# Fitting a nanobody to an anti-sigma factor

How can a binder cover oily side chains while satisfying the polar groups between them? That is the problem posed by this site on the anti-sigma regulatory factor (Ser/Thr protein kinase) from Desulfonatronum, where leucines and a phenylalanine lie among hydroxyls, charges and strand backbone. All structures and outcomes here are computed, so experiments might tell a different story.

Target: MRQNNPPGFDRLSLPAEYSSLDTFQEFVQERAESAGLPPSAYLKIVMVQEEVLLNIFKNAYPPERQGLVELACGQQEDGQGFLVRYTDQGRPFDPLSAPPPDVTLDIDDREEGGLGILLMKKMSRSQHYQREGDSNILELVFDP

Starting nanobody: EVQLVESGGGLVQAGGSLRLSCVASGIDVEYAPLAWYRQPPGNERDWVATIYRKHLYYADSVKGRFTVSRDNAKNTLYLQMNSLEPEDTATYYCWDHQYDIWGQGTLVTVSS

A model of the two together, with the target as the first chain:
């Protein structure tokens, strides 16, 4: 009897550290390519994911605590797009709630967190954050 | 029909070494992200190490003492444990990222 335990998702958990970034990028790009997404689509995923992961690495855990981030991704059925989900057990932090950039400052003085939010909203079809128990969960969906 | 079967656990003296094996079927260890976890008595499972392609990651508590490797021809993942301490006593599990499948585990007991 053949049964895939979670439908449609491959998962990878690594330390919430910069050294994990390239491995997560390789993982998501390979899965997006295998699902048939063209470069115009999977490069958006890679670009947005860098901003999301760097935020988690910076904010989720205090420096003395080695925590993990789980990436889950896969093509959803019936044209629902390519899902990318990030889960961590750090402090509550909604990456979609950062303040807008202060446009009265020079570009070099603007806060970087606001650009990550703009990329998520511009490049992904939908974004959903929830706190579930001890977990932060951020889901993004991308069109082909 | 992914299966992971752990073996190689046993009783070992503090300071000693042990090698665990995880034989995989239904996946290819060369390409699949695989991890070792452990569950100390009375505690939750803790992450130990992950291997994905040529990338290796270790928990701080085992870094420098434990080494993950694989034999692609035997489709087998290994955990070499050196300089063992009583705190390393746990049931050790191999885990594949794509399936919610855990083997039975293999018990490692480190005596002082």

Numbering is sequential along each chain, not by an antibody scheme. Each mutant is made from, and compared with, the best design so far.

## Tyr57→Gln

Can an amide replace this tyrosine in the binder's CDR2 loop?

Prediction: The mutant is far less likely to bind. Tyr57 rests against target Leu14, Pro15, Ser19, Ser20 and Thr23, hydrogen-bonding to Thr23 and the Ser19 backbone. With glutamine, no reliable binding arrangement emerges.

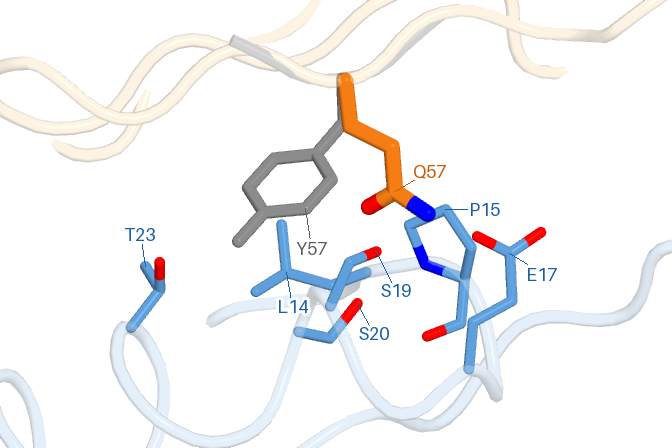
Tyr57→Gln overlaid on the earlier pose near target Leu14 and Thr23, with the old side chain gray, the new orange and target residues blue. Only one of the repeated predictions is pictured each time, with dashes for its possible hydrogen bonds; the text goes by what most predictions agree on, which may be fewer bonds.

## Tyr57→Lys/Tyr58→His

What if lysine and histidine replace neighboring CDR2 tyrosines?

Prediction: Binding is expected to diminish greatly. The model cannot place the nanobody with confidence. Tyr58 only grazes target Gln66, making the loss of Tyr57 the likelier cause, though the pair cannot establish that.

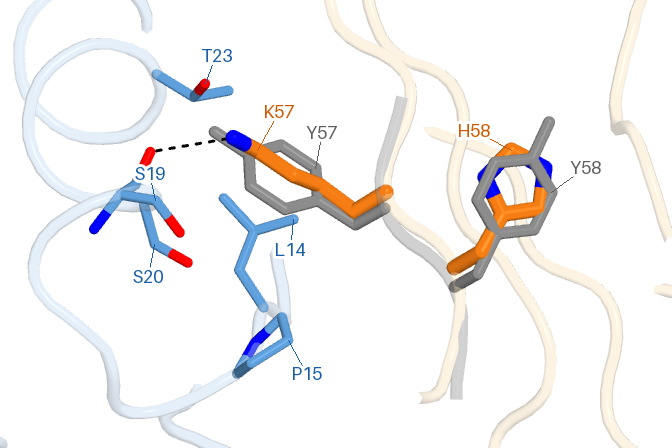
Tyr57→Lys/Tyr58→His beside target Leu14, Pro15 and Thr23.

## Pro33→Asn/Tyr57→Asn

How do asparagines fare in CDR1 and CDR2?

Prediction: The pair makes binding less likely. Pro33 brushes target Arg11, Leu12 and Phe27, whereas Asn33 hydrogen-bonds to the Arg11 backbone. Asn57, however, retains only target Leu14 as a partner, a loss that probably outweighs the new bond.

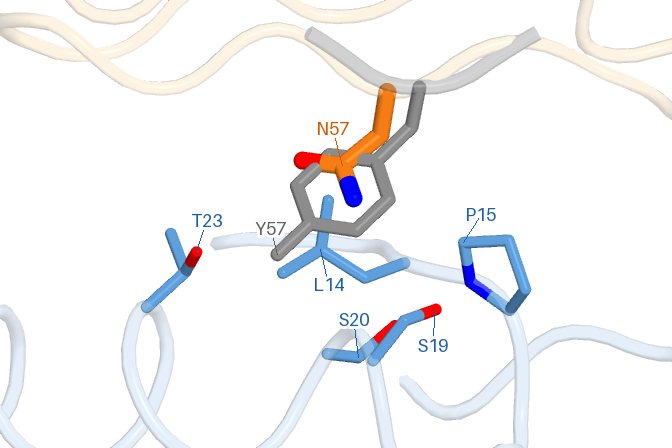
Tyr57→Asn beside target Leu14, Ser19 and Thr23.

## Tyr57→Glu

Does a negative charge suit this position?

Prediction: By the model, binding is much less likely, and the complex is uncertain. Glutamate can accept hydrogen bonds, but shedding its water beside target Leu14 and Pro15 is probably costly.

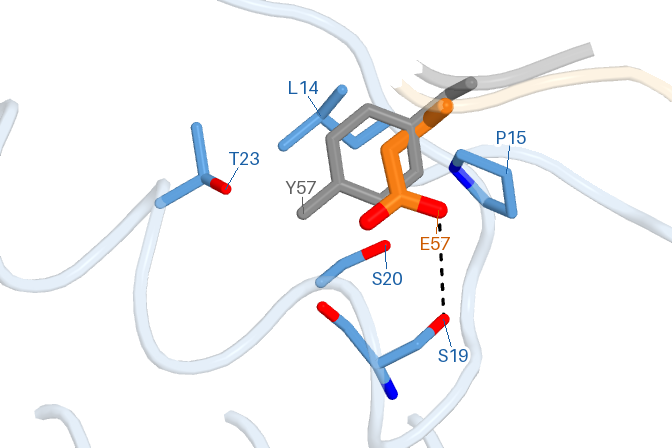
Tyr57→Glu with target Leu14, Pro15 and Ser20.

## Tyr31→Arg

What happens when a CDR1 tyrosine becomes arginine?

Prediction: This substitution is predicted to boost binding and is carried forward. Neither residue touches the target consistently, so the contacts do not explain the gain.

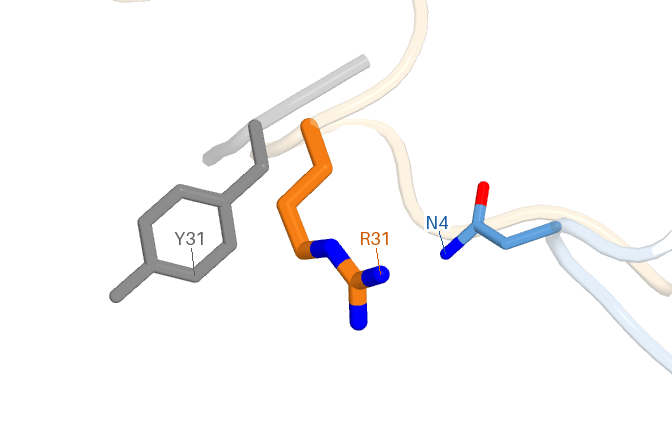
Tyr31→Arg with target Asn4.

## Tyr57→Thr/Tyr58→Lys

Can threonine and lysine serve in place of the CDR2 tyrosine pair?

Prediction: This mutant is far less likely to bind. Tyr57's ring is gone, and the structure is too uncertain to show whether binder position 58 keeps its backbone hydrogen bond to target Gln66. Threonine has a hydroxyl, but presumably lacks tyrosine's reach.

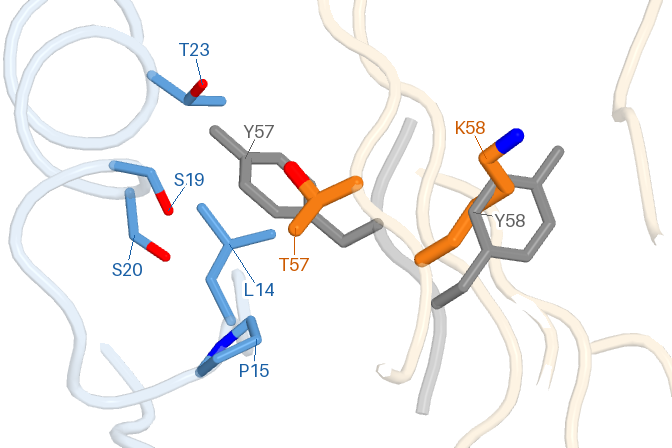
Tyr57→Thr/Tyr58→Lys near target Pro15, Ser19 and Thr23.

## Tyr57→Arg

Could arginine's flat, charged tip stand in for the ring?

Prediction: Modelled binding diminishes sharply, leaving no trustworthy pose. A flexible, charged chain seems a poor match for the surface that tyrosine covers around target Leu14 and Pro15.

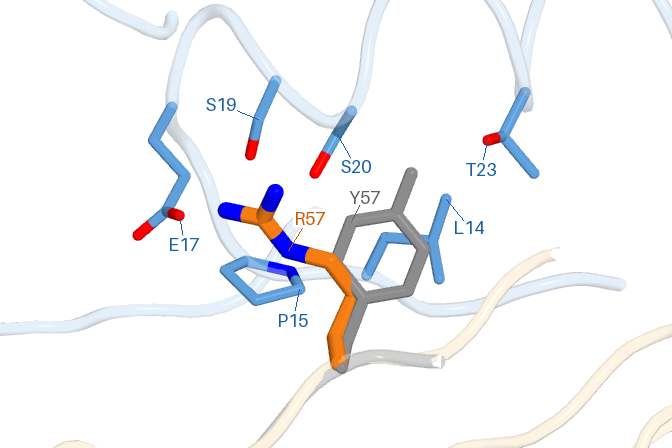
Tyr57→Arg overlaid on the earlier pose near target Leu14, Pro15 and Glu17.

## Gly26→Val/Thr50→Ser

What comes of adding bulk in CDR1 while trimming CDR2?

Prediction: Together, the substitutions are expected to diminish binding. Thr50 leans on target Leu14, while serine, lacking the methyl group, only skims Ser13 and Leu14. Binder position 26 has no lasting contact either way, although valine could alter the loop's shape.

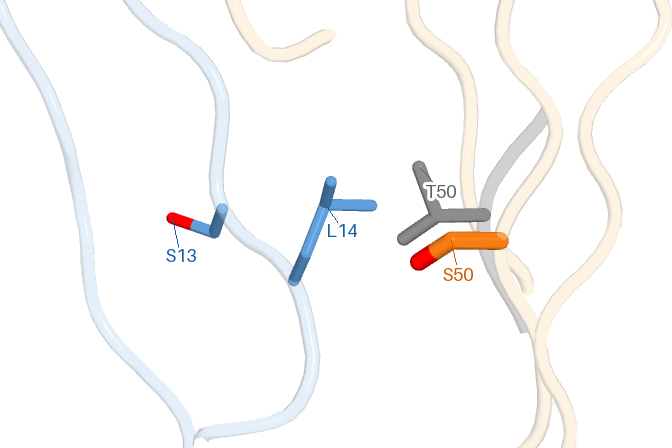
Thr50→Ser beside target Ser13 and Leu14.

## Tyr57→Phe

What if only the hydroxyl is removed?

Prediction: Binding becomes far less likely, by the model. Phenylalanine still lies against target Leu14, Pro15, Ser20 and Thr23, but the hydrogen bonds to Thr23 and the Ser19 backbone vanish. Packing alone appears insufficient, perhaps because it covers polar groups without offering them a partner.

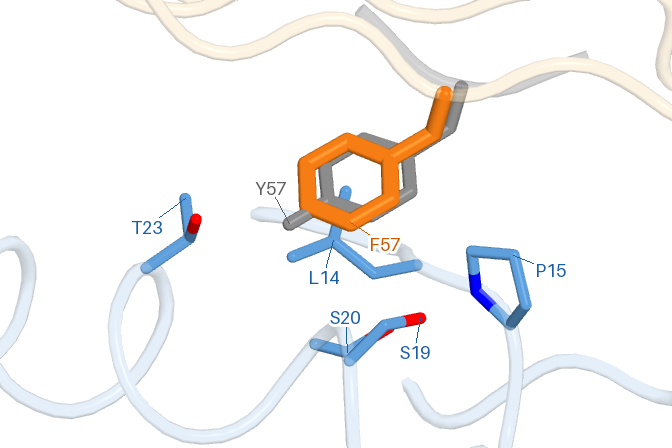
Tyr57→Phe with target Leu14, Ser19 and Thr23.

## Pro33→Tyr

How does an aromatic ring fare at this CDR1 position?

Prediction: It greatly diminishes computed binding. In the best design so far, Pro33 sits against target Leu12. Tyrosine leaves the nanobody's placement unresolved, possibly through crowding.

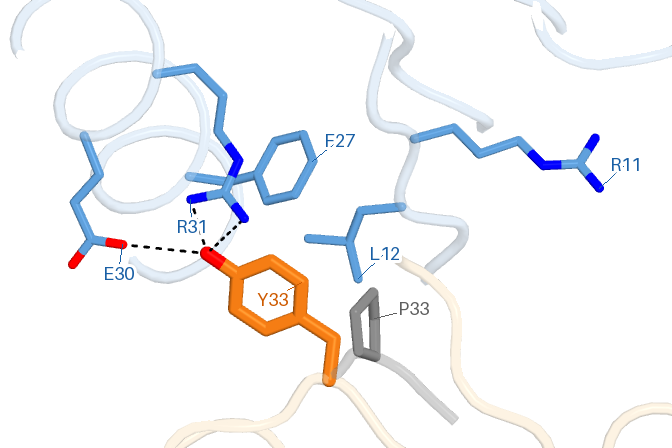
Pro33→Tyr near target Arg11, Leu12 and Phe27.

## Tyr99→Phe

Does removing a hydroxyl in CDR3 matter?

Prediction: The mutant is about as likely to bind, and Tyr99 stays. Tyrosine grazes target Asn4, and phenylalanine grazes Asn4 and Arg11, suggesting that this hydroxyl contributes little.

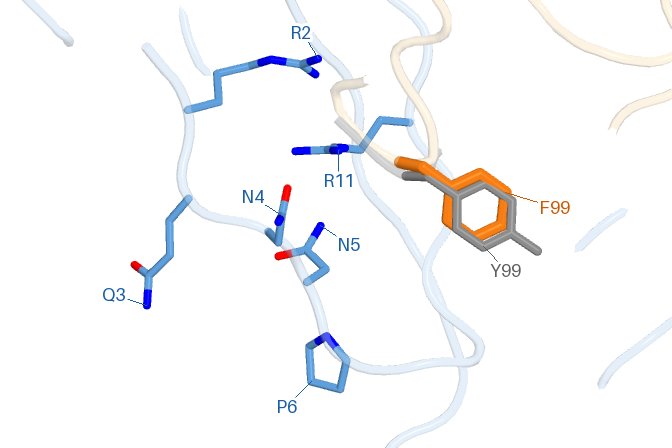
Tyr99→Phe with target Asn4 and Arg11.

## Tyr52→Asn

Can a small amide take this CDR2 ring's place?

Prediction: The model finds binding much less likely and offers no convincing complex. Tyr52 covers target Leu12, Thr23 and Phe27 and hydrogen-bonds to target Glu30 and Arg31. Asparagine is probably too short to span that patch.

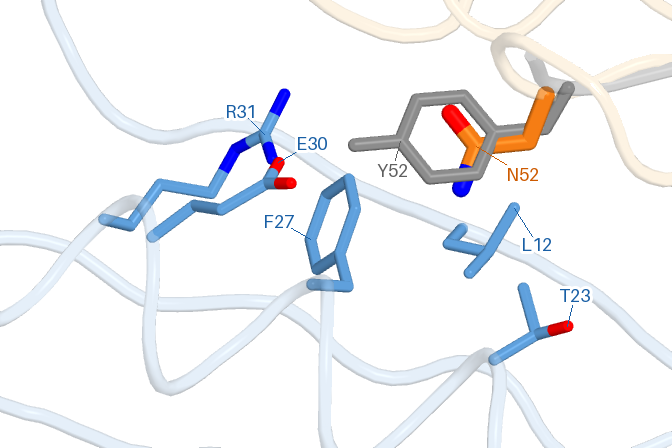
Tyr52→Asn beside target Leu12, Phe27 and Glu30.

## Tyr52→Phe

What about phenylalanine at the same position?

Prediction: Binding is predicted to diminish, though less than with asparagine. The ring still covers target Leu12, Thr23 and Phe27, but gives up the hydrogen bonds to target Glu30 and Arg31 with no apparent compensation.

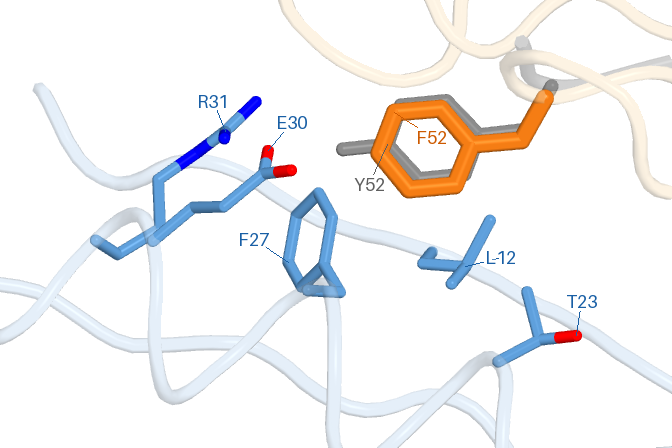
Tyr52→Phe with target Phe27, Glu30 and Arg31.

## Thr50→Leu

Does a larger, wholly nonpolar side chain suit this CDR2 position?

Prediction: The mutant is less likely to bind, by the model. Leucine keeps threonine's contact with target Leu14 and adds Pro15. Elsewhere, binder Trp47 gains packing and a hydrogen bond with target Gln66, and binder Trp95 meets target Ser13. But Tyr57 no longer rests against target Thr23, and Tyr58 loses its backbone hydrogen bond to target Gln66. The extra bulk may shift the interface, trading valuable contacts for less useful ones.

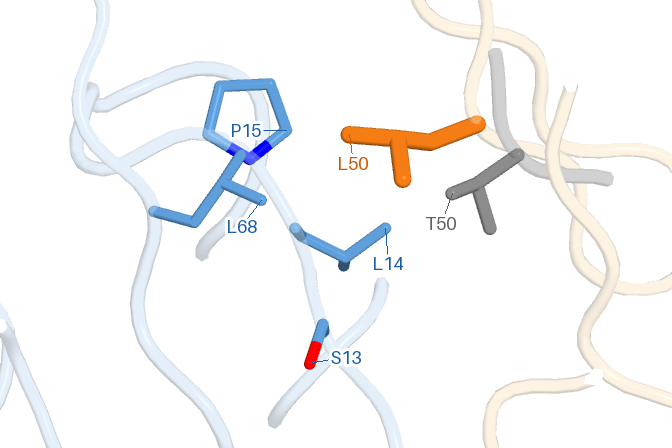
Thr50→Leu beside target Ser13, Leu14, Pro15 and Leu68.

## His97→Leu

What happens when leucine replaces this CDR3 histidine?

Prediction: Expected binding diminishes greatly. His97 lies along a target strand, touching Arg11, Leu12 and Ser13, whereas the leucine mutant has no dependable bound structure. A flat, polar ring may suit this stretch better than a branched hydrocarbon that cannot form hydrogen bonds.

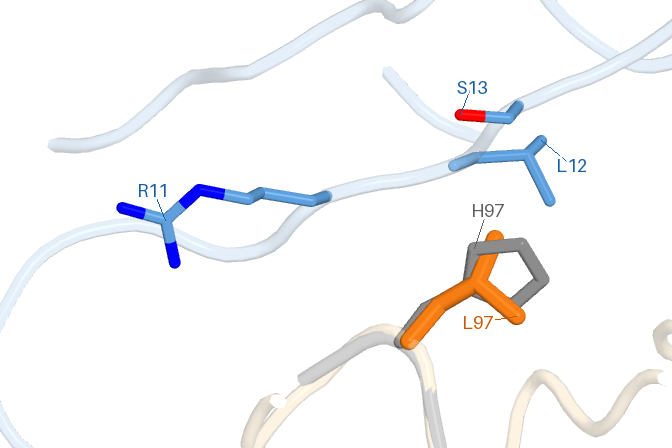
His97→Leu overlaid on the earlier pose near target Arg11, Leu12 and Ser13.

## Thr50→Arg/Tyr99→Phe

How does a positive charge in CDR2 combine with phenylalanine in CDR3?

Prediction: The pair makes binding far less likely, and the model cannot settle on a complex. Since Tyr99→Phe alone makes little difference, arginine is the probable cause. It puts a long, charged chain where compact threonine meets the oily side chain of target Leu14.

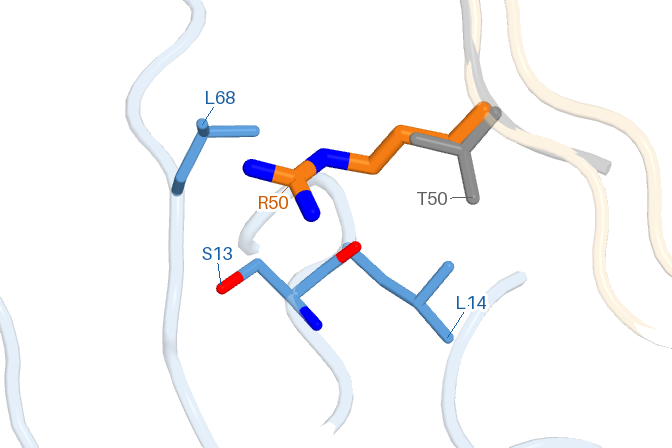
Thr50→Arg overlaid on the earlier pose near target Ser13, Leu14 and Leu68.

## Pro33→Ala/Tyr52→Trp

What follows from a smaller residue in CDR1 and a larger ring in CDR2?

Prediction: These substitutions are predicted to boost binding, and both are carried forward. Tryptophan gives up tyrosine's hydrogen bonds to target Glu30 and Arg31, but covers Glu26 and Glu30 as well as Leu12, Thr23 and Phe27. That broader coverage may supply the compensation that phenylalanine lacks. Ala33 only brushes target Arg11 and Leu12, where proline sits against Leu12, and binder His97 gains a backbone hydrogen bond to target Arg11. Alanine might make room for the larger ring, but neither substitution is tested alone, so the credit belongs to the pair.

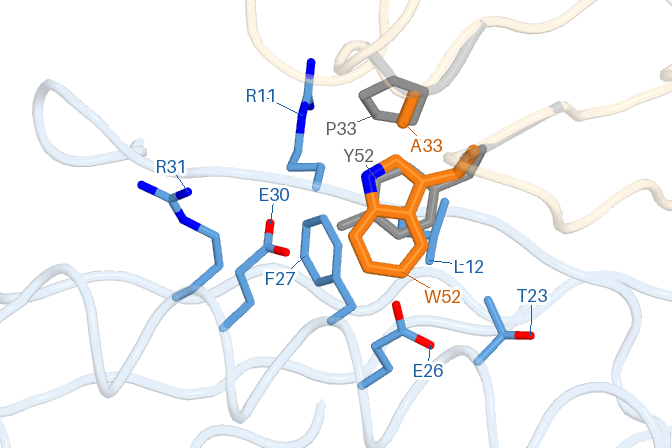
Pro33→Ala/Tyr52→Trp with target Arg11, Leu12, Thr23, Glu26, Phe27 and Glu30.

## Gln98→Asn

What if this CDR3 amide is shortened by one carbon?

Prediction: The mutant is more likely to bind, by the model, and the substitution is kept. Like glutamine, asparagine touches and hydrogen-bonds to target Asp10, and it adds a hydrogen bond to the backbone of target Arg11. The shorter chain seems to hold its amide where it can serve both partners.

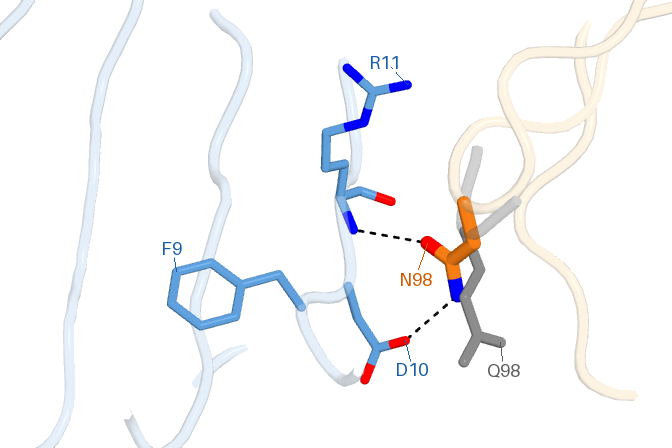
Gln98→Asn beside target Phe9, Asp10 and Arg11.

## Tyr31→Arg/Pro33→Ala/Tyr52→Trp/Gln98→Asn

The best design overall carries these four substitutions. By the model, it is far more likely to bind than the starting nanobody, and its interface is predicted with confidence.

Final nanobody: EVQLVESGGGLVQAGGSLRLSCVASGIDVERAALAWYRQPPGNERDWVATIWRKHLYYADSVKGRFTVSRDNAKNTLYLQMNSLEPEDTATYYCWDHNYDIWGQGTLVTVSS

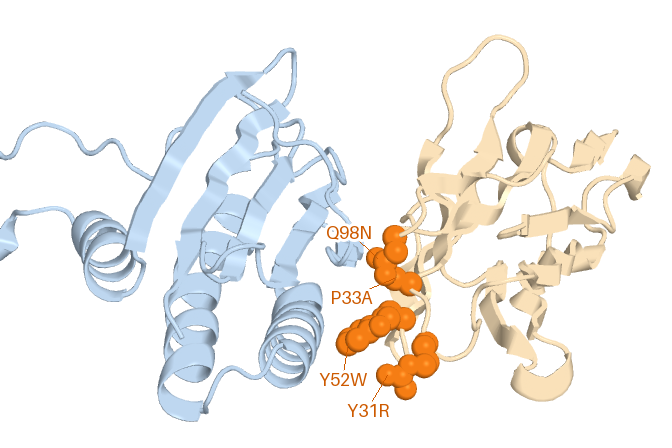
The whole final complex, with the target pale blue, the binder pale orange and the side chains that differ from the start as orange spheres.

## What this target wants from a binder

The predictions favor two aromatic anchors in CDR2. Binder position 57 calls for tyrosine, whose ring covers target Leu14 and Pro15 while its hydroxyl reaches Thr23 and the Ser19 backbone. Every mutant that replaces it fares worse. Position 52 favors a ring over target Leu12 and Phe27 that also reaches Glu30, with tryptophan doing best, in company with Ala33. Nearby, threonine at binder position 50 appears to offer enough bulk to meet target Leu14 without disturbing its neighbors.

In CDR3, the predictions favor polar side chains along the target strand from Asp10 to Ser13: histidine at 97 and asparagine at 98, both hydrogen-bonding to its backbone. Binder Arg31 is favored too, for reasons the contacts do not reveal.

Other contacts in the final model remain untested by substitution. Binder Trp47 covers target Pro15 and Leu68, His55 hydrogen-bonds to target Thr23 and Glu26, and Asp60 engages target Gln66, though close to the like charge of target Glu17. Binder Arg53 and Asp100 form salt bridges with target Glu30 and Arg11, respectively.

The predictions argue against losing either the ring or the hydroxyl at binder position 57, shrinking 52, adding bulk at 33 or 50, or putting leucine at 97. They favor a binder that covers the target's oily patches while giving the polar groups beside them a partner.